Target, a short-chain dehydrogenase from Burkholderia sp. ABCPW 14 (possibly a single domain): MLNGKGIIVNTTTQSNEKDAPHVALPVDLRDWFAGKAMNAAMNAAMMTFKPSSIAIYASMSKVIAEVAYIVADAMLKARDQ

Starting antibody Fv, numbered sequentially along each chain: VH: QVQLVQSGAEVKKPGSSVKVSCKASGGSISRNFISWVRQAPGQGLEWMGWILPRNGTTNYAQKFQGRVIITADESSNTAYMELNSLKSEDTAVYYCAKTDFYLLKVLLGLPDSYTVIWGQGTMVTVSS VL: DIVLTQTPLSLPVSLGDQASISCRSSQSLLARNGQTRLHWYLQKPGQSPKLLIYKASNRASGVPDRFSGSGSGTDFTLKISRVEAEDLGVYFCSQDIDFPRITFGAGTKLELK

This is the structural model for those sequences.
């Protein structure tokens, strides 16, 4: 509903389309927390390590993704207690 | 203090498999990498791979890819290394080592320290 | 892959000597955060390796101050100011800047003349 000077413009591109709504599904909270943790973990990893090849970078990235979900699970547990 | 106690020495025939255990006491293995490193008689240290026991994520050295299986059981606080298709050049002392899960420590704001605890080693002899 | 080259492979000494062990890396071990990810281990005869120096220059807990580590991005030195009998064994350098890959140097055996 805001358009420039405080008026929001509705995203009217949908009004011309035959598409089934590709509704952005609500982000799973675990995946959202993992996404935030992934940014922090990747930044920390790139400051700490220097993968010497694409294959090693891929292996490192897999570990970082696992770390991100460990943190996300801890955040979910803390939220619900 | 955390201690790692490995299973006893083994004598194996070529073509067989070995599974070495590494049990931790005085602390959980869940928040650490457990690495496996071997040392052939009179030779240096050779990294084989590691596991993050929390979720079973593994990484293997290219030399051992396809022959090594590293697993962990959180309930028994034990990691395992299985080496298949044994050859005489696999005769070595096999060590487990517990290292800090550095990235998780950084993300949690914990001190950037570095610690390594080694098991006592397990001699595996492959003889024809 | 990162290769660590140690020299000498054998270092005969007398007790009380200063000893110097070199480790050279095929690639820089200096991280963007200013840490140098080179580590030193001592393996005494019949024992498992034990961490001696981490991140090039930091002594692990319980390591005497006669041990010191130094170095730049590819060239590293472990020094022992006065060798004692309990210092005999094999010294390994190791790197983990190539995480999740880890490599070791071939080792330097510190032994009596």

All structures and binding outcomes here are computed predictions, and none has been tested by experiment.

## Mutant 1

VH N59I, VH L103F and VL R37Q together are predicted to bind more weakly than the starting design, which remains the current lead. In CDR-H3, VH F103 keeps target A45 and F49 and trades A44 for M60 and I64, while VH I59 packs on target I56. VL Q37 replaces packing against target T48 and F49 with a hydrogen bond to the T48 backbone. The pose shifts and VH F101 leaves target V67, so these losses may outweigh the new hydrophobic contacts.

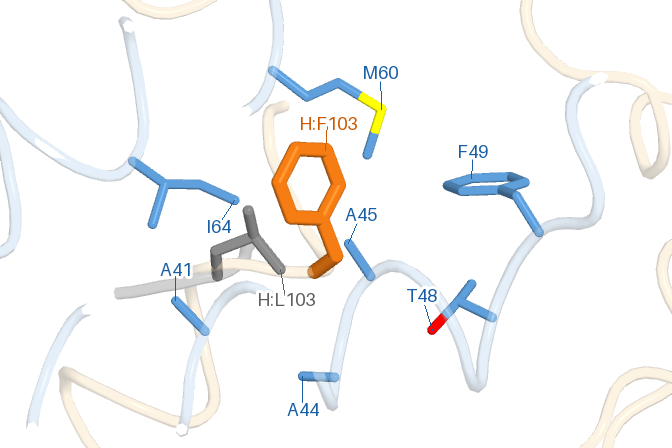
VH L103F near target A45, F49, M60 and I64, with the old side chain gray, the new one orange and target residues blue. Dashes in these pictures mark polar contacts in a single prediction; the discussion ignores those that don't recur across predictions.

## Mutant 2

With VH Y102F and VL R101V, predicted binding is essentially unchanged, and the current lead stands. VH Y102 lay against target T48 and F49, whereas the phenylalanine makes no stable contact. VL V101 meets target I56 as the arginine did. A new hydrogen bond from VH N59 to target S59 may offset the lost packing.

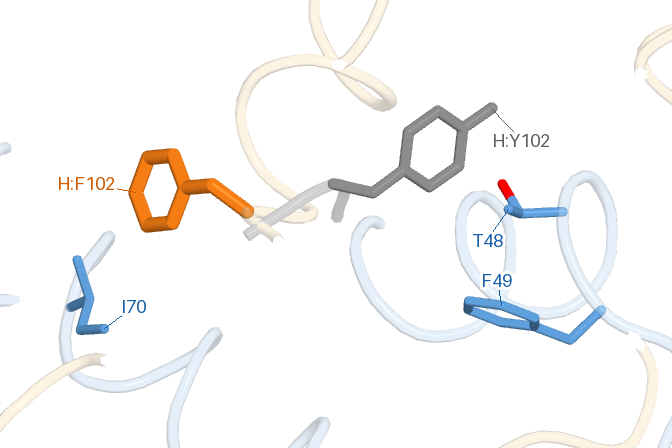
VH Y102F with target T48, F49 and I70.

## Mutant 3

The combination of VH R31Y, Y102F and L103F is predicted to bind more tightly and becomes the current lead. In CDR-H1, VH R31 had no stable contact, but the tyrosine packs on target V63 and V67 and hydrogen-bonds to E66. In a shifted pose, VH F102 adds target A44 and A45 to T48 and F49, and VH F103 reaches target A41, M42, A45, Y57, M60 and I64.

Aromatic rings plausibly suit this largely nonpolar helical surface. Both phenylalanine mutations appeared earlier without a gain, so they may depend on each other or on VH Y31.

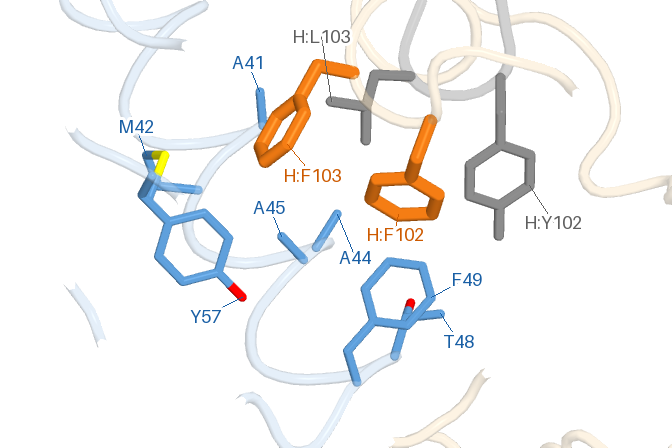
VH L103F and Y102F among target A41, M42, A44, A45, T48, F49 and Y57.

## Mutant 4

VH R54H, VL S28E and VL N33H yield a mutant predicted to bind more weakly than the current lead. In CDR-H2, VH R54 packed on target V63 and formed a salt bridge with E66, whereas the shorter, mostly neutral histidine touches I70. VL H33 keeps the backbone hydrogen bond with target M47 but loses the bond to T48, and VL 28 only grazes target K50 either way. As the pose moves, VH Y31 also loses its contacts, making the weakened hold around target E66 a likely cause.

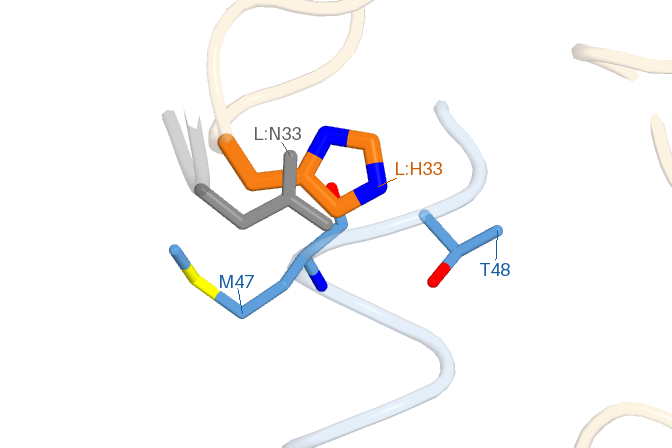
VL N33H beside target M47 and T48.

## Mutant 5

VL R32M and R101L leave predicted binding about where it was, and neither is carried forward. VL M32 in CDR-L1 preserves both the packing and the backbone-to-backbone hydrogen bond with target M47, neither of which requires a charge. VL R101 only brushed target S52, so little is lost when the leucine makes no lasting contact.

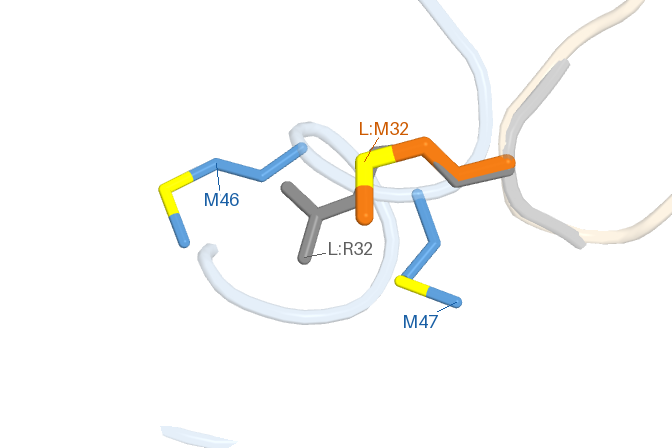
VL R32M beside target M46 and M47.

## Mutant 6

A mutant carrying VH L52H, L104I and L107Q is predicted to bind far more weakly. VH L107 spanned target A37, A41, V67 and A68. The glutamine keeps the first two and bonds to the A37 backbone, but gives up the others. VH H52 retains target V63 and loses M60, while VH I104 still meets target V67. Polar groups probably fit these nonpolar patches poorly, and the altered pose also costs VH Y31 its previous contacts.

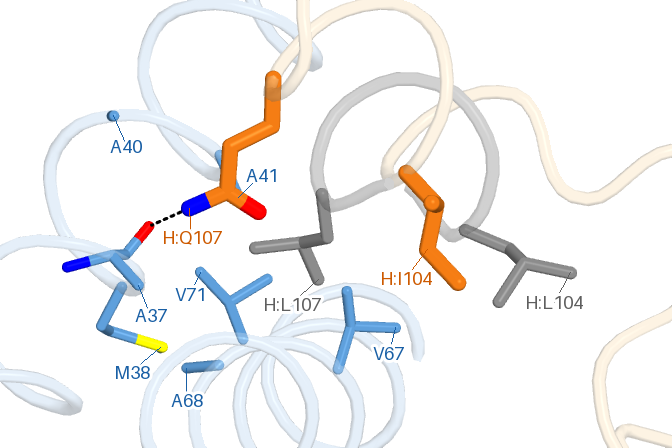
VH L107Q and L104I near target A37, A41, V67 and A68.

## Mutant 7

After VH F102P and VL F99M, the Fv is predicted to bind much more weakly. VH P102 retains only target F49 from the patch the phenylalanine covered. In CDR-L3, VL M99 keeps target F49 and M60 but drops I56 and Y57. VH F103 also loses target A41 and M42, suggesting that the two rings supply broad packing and that proline may disturb CDR-H3.

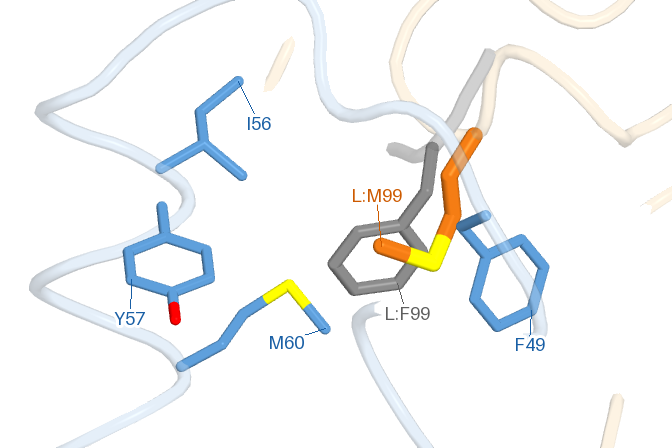
VL F99M with target F49, I56, Y57 and M60.

## Mutant 8

Combining VH R54M, VH V106Y and VL N33K gives far weaker predicted binding. Uncharged VH M54 cannot form the salt bridge to target E66 and moves to I70. VH V106 sat against target A41 and A44, but the tyrosine merely skims A40 and A44, perhaps because it is too bulky. VL K33 stays on target M47 but loses the hydrogen bond to T48. As in mutant 4, the pose shifts and VH Y31 disengages.

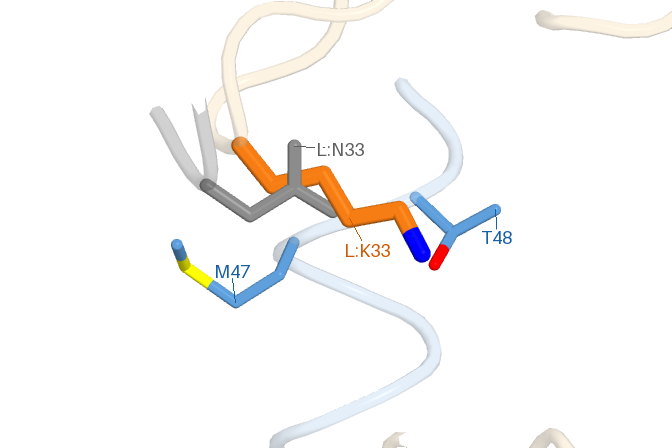
VL N33K beside target M47 and T48.

## Mutant 9

VH T57A, F101Y and F102Y produce an Fv predicted to bind much more weakly. VH A57 lacks the hydroxyl of threonine, and the hydrogen bond to the target S59 backbone disappears. VH Y101 moves from target V63 and I64 to F49, and VH Y102 keeps only target A44. The added hydroxyls may be awkward to bury in this pose, in which VH F103 also slips off target A41 and M42.

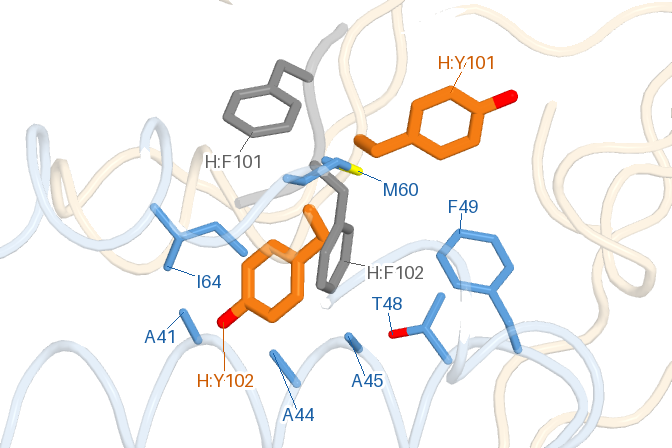
VH F102Y and F101Y near target A44, A45, T48, F49, M60 and I64.

## Mutant 10

With VH W50L and N59R, the Fv is predicted to bind more tightly, and this mutant replaces mutant 3 as the current lead. VH N59 only grazed target I56, whereas the longer arginine packs against it and hydrogen-bonds to the A55 backbone. VH 50 is marginal as either residue. VH T57 gains packing on target I56 and M60, and VL Q27 bonds to target K50. The arginine offers the more direct explanation, though removing the bulky tryptophan may also help CDR-H2 settle.

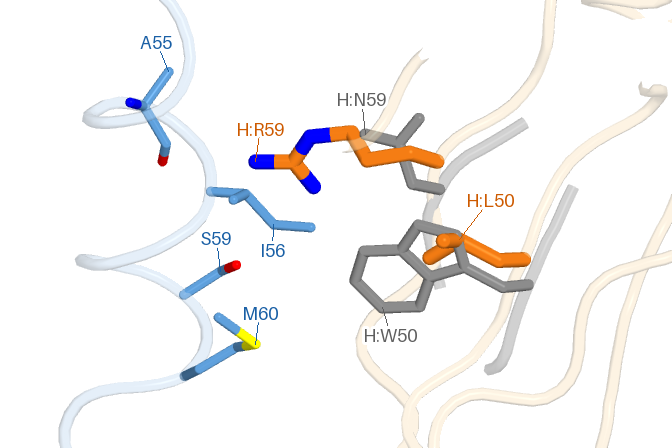
VH N59R and W50L with target A55, I56, S59 and M60.

## Mutant 11

The pair VH L107K and VL R37K is predicted to bind far more weakly than the current lead. VH K107 abandons all the leucine's packing and only brushes target A40, while VL K37 keeps the arginine's contacts with target T48 and F49. VH F103 also loses target M42 and Y57. The likelier cause is a charge placed at a nonpolar site.

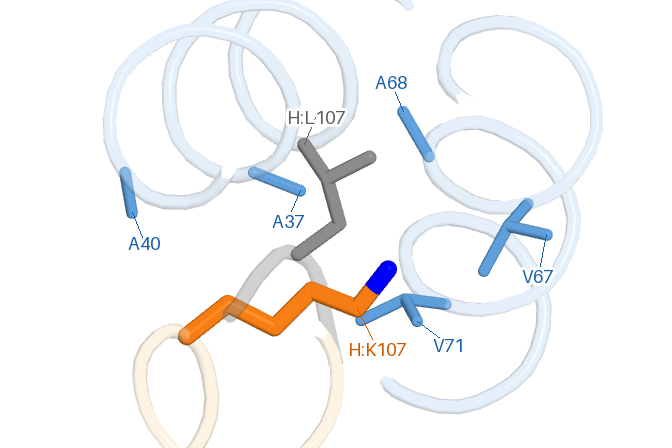
VH L107K near target A37, A40, V67, A68 and V71, with the previous binder overlaid on the new pose.

## Mutant 12

VL A31Y and N33Y sharply weaken predicted binding. VL A31 touched only target T48, whereas the tyrosine packs along M47 to K50 and bonds to the backbone of M46, F49 and K50. However, VL Y33 loses the hydrogen bonds to target M47 and T48, and VL R32 loses its backbone bond to target M47. The original CDR-L1 pairing may matter more than the added contacts.

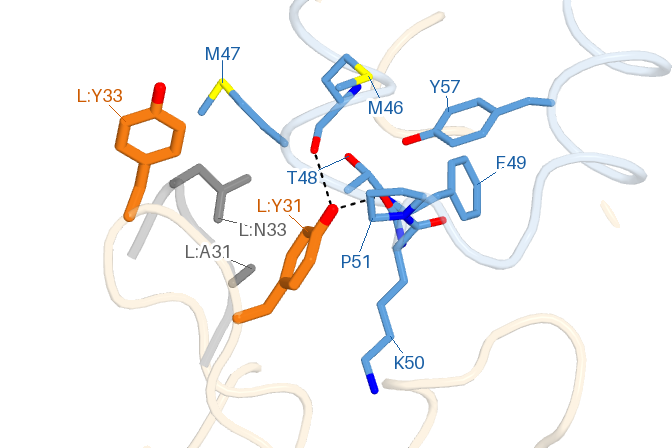
VL A31Y and N33Y along target M46 to P51.

## Mutant 13

The mutant with VH Y31R and N55D is predicted to bind more weakly. VH R31 keeps target V63 and forms a salt bridge with E66, but lacks the tyrosine's packing on E66 and V67. VH D55 exchanges a hydrogen bond to the target S59 backbone for backbone contacts at K62 and V63. CDR-H3 loses some packing too, and the new polar contacts apparently do not compensate.

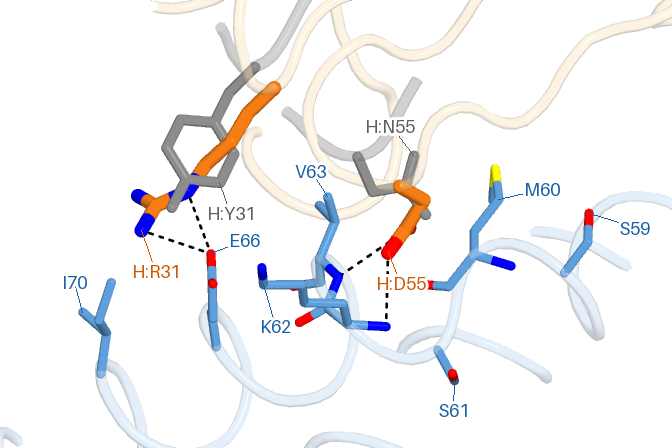
VH N55D and Y31R near target S59, M60, K62, V63 and E66.

## Mutant 14

For VH L52Y with L107G, predicted binding is far weaker. No reliable pose emerges, so there are no new contacts to explain the result. Glycine removes the side chain that covered target A37, A41, V67 and A68, and tyrosine might crowd target M60 and V63, where VH L52 sat.

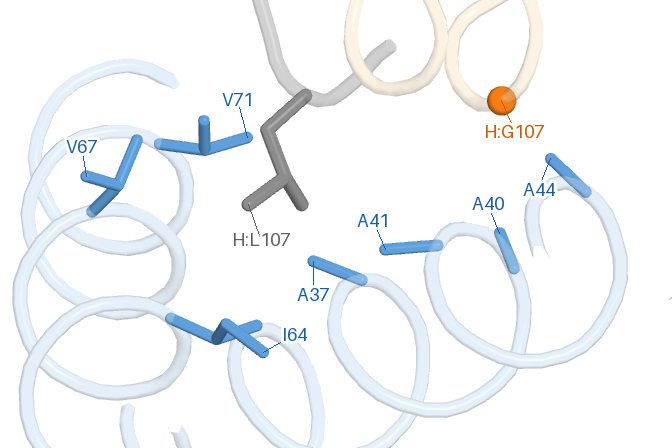
VH L107G near target A37, A41, V67 and V71, with the mutant overlaid on the earlier design's pose.

## Mutant 15

VH R59L, VH F103L and VL R37N give an Fv predicted to bind more weakly. VH L59 still packs on target I56 but loses the bond to the A55 backbone. The smaller VH L103 reaches only target A45 and I64. VL N37, like the glutamine in mutant 1, trades packing on target T48 and F49 for a bond to the T48 backbone. Any of these losses could contribute.

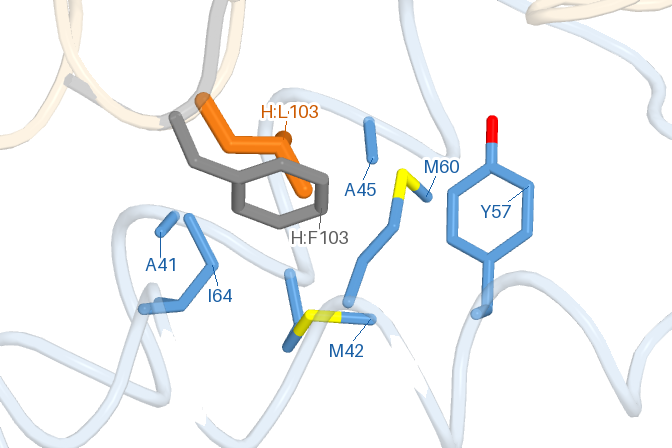
VH F103L among target A41, M42, A45, Y57, M60 and I64.

## Mutant 16

Together, VH Y31V, VH L50Y and VL I97L are predicted to bind much more weakly. VH V31 only grazes target V67, giving up the tyrosine's packing and its hydrogen bond to E66. VH Y50 remains peripheral, and VL L97 keeps its contacts with target K50 while adding F49. Losing VH Y31 is the most plausible cause, although CDR-H2 also sheds packing on target I56, M60 and V63.

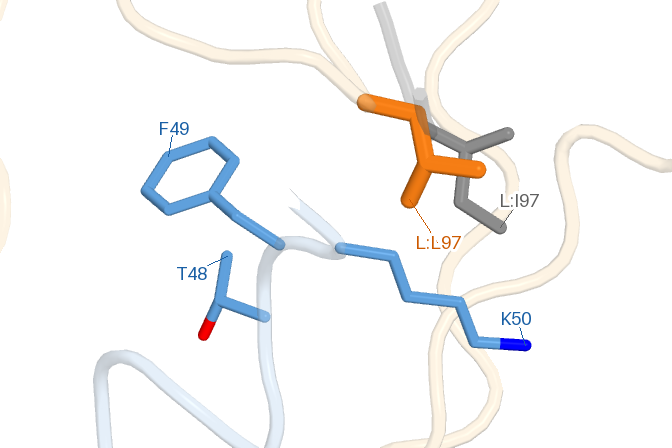
VL I97L beside target T48, F49 and K50.

## Final design

The best design is mutant 10, carrying VH R31Y, W50L, N59R, Y102F and L103F with an unchanged VL. It is predicted to bind far more tightly than the starting design, with moderate confidence in the modelled interface.

Final sequence: VH: QVQLVQSGAEVKKPGSSVKVSCKASGGSISYNFISWVRQAPGQGLEWMGLILPRNGTTRYAQKFQGRVIITADESSNTAYMELNSLKSEDTAVYYCAKTDFFFLKVLLGLPDSYTVIWGQGTMVTVSS VL: DIVLTQTPLSLPVSLGDQASISCRSSQSLLARNGQTRLHWYLQKPGQSPKLLIYKASNRASGVPDRFSGSGSGTDFTLKISRVEAEDLGVYFCSQDIDFPRITFGAGTKLELK

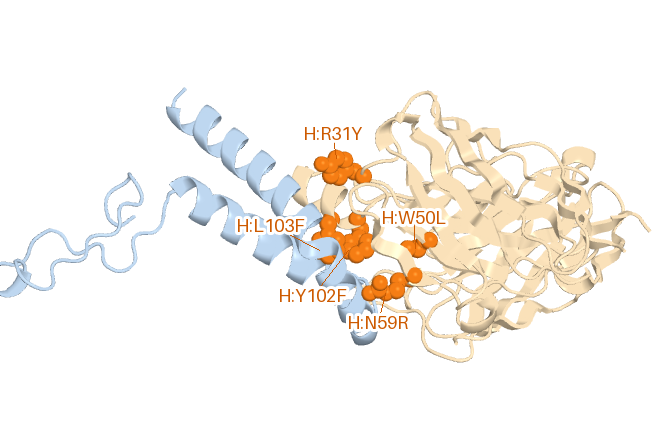
The final complex, with the target pale blue, the binder pale orange and side chains that differ from the start as orange spheres.

## What the predictions favor

Because mutations were tested in groups, the preferences at individual positions are inferences. The predictions favor hydrophobic CDR-H3 side chains against the target's helices: phenylalanines at VH 101 to 103, covering target A41, M42, A45, F49, Y57, M60, V63 and I64, a compact valine at VH 106, and leucine at VH 107 against target A37, A41, V67 and A68. VH L52 and VL F99 extend this packing over target M60, V63, F49 and I56.

Around it, they favor side chains that both pack and make polar contacts: VH Y31 and R54 at target V63 and E66, VH T57 and R59 along target A55 to M60, and VL N33 at target M47 and T48. A long side chain at VL 37 keeps packing on target T48 and F49, while VL 32 and 101 tolerate the nonpolar replacements tried.

The predictions argue against polar or charged residues or glycine at VH 107, reshaping the CDR-H3 phenylalanines, removing the partners of target E66, and adding bulk to CDR-L1 at the expense of its hydrogen bonds to target M47 and T48.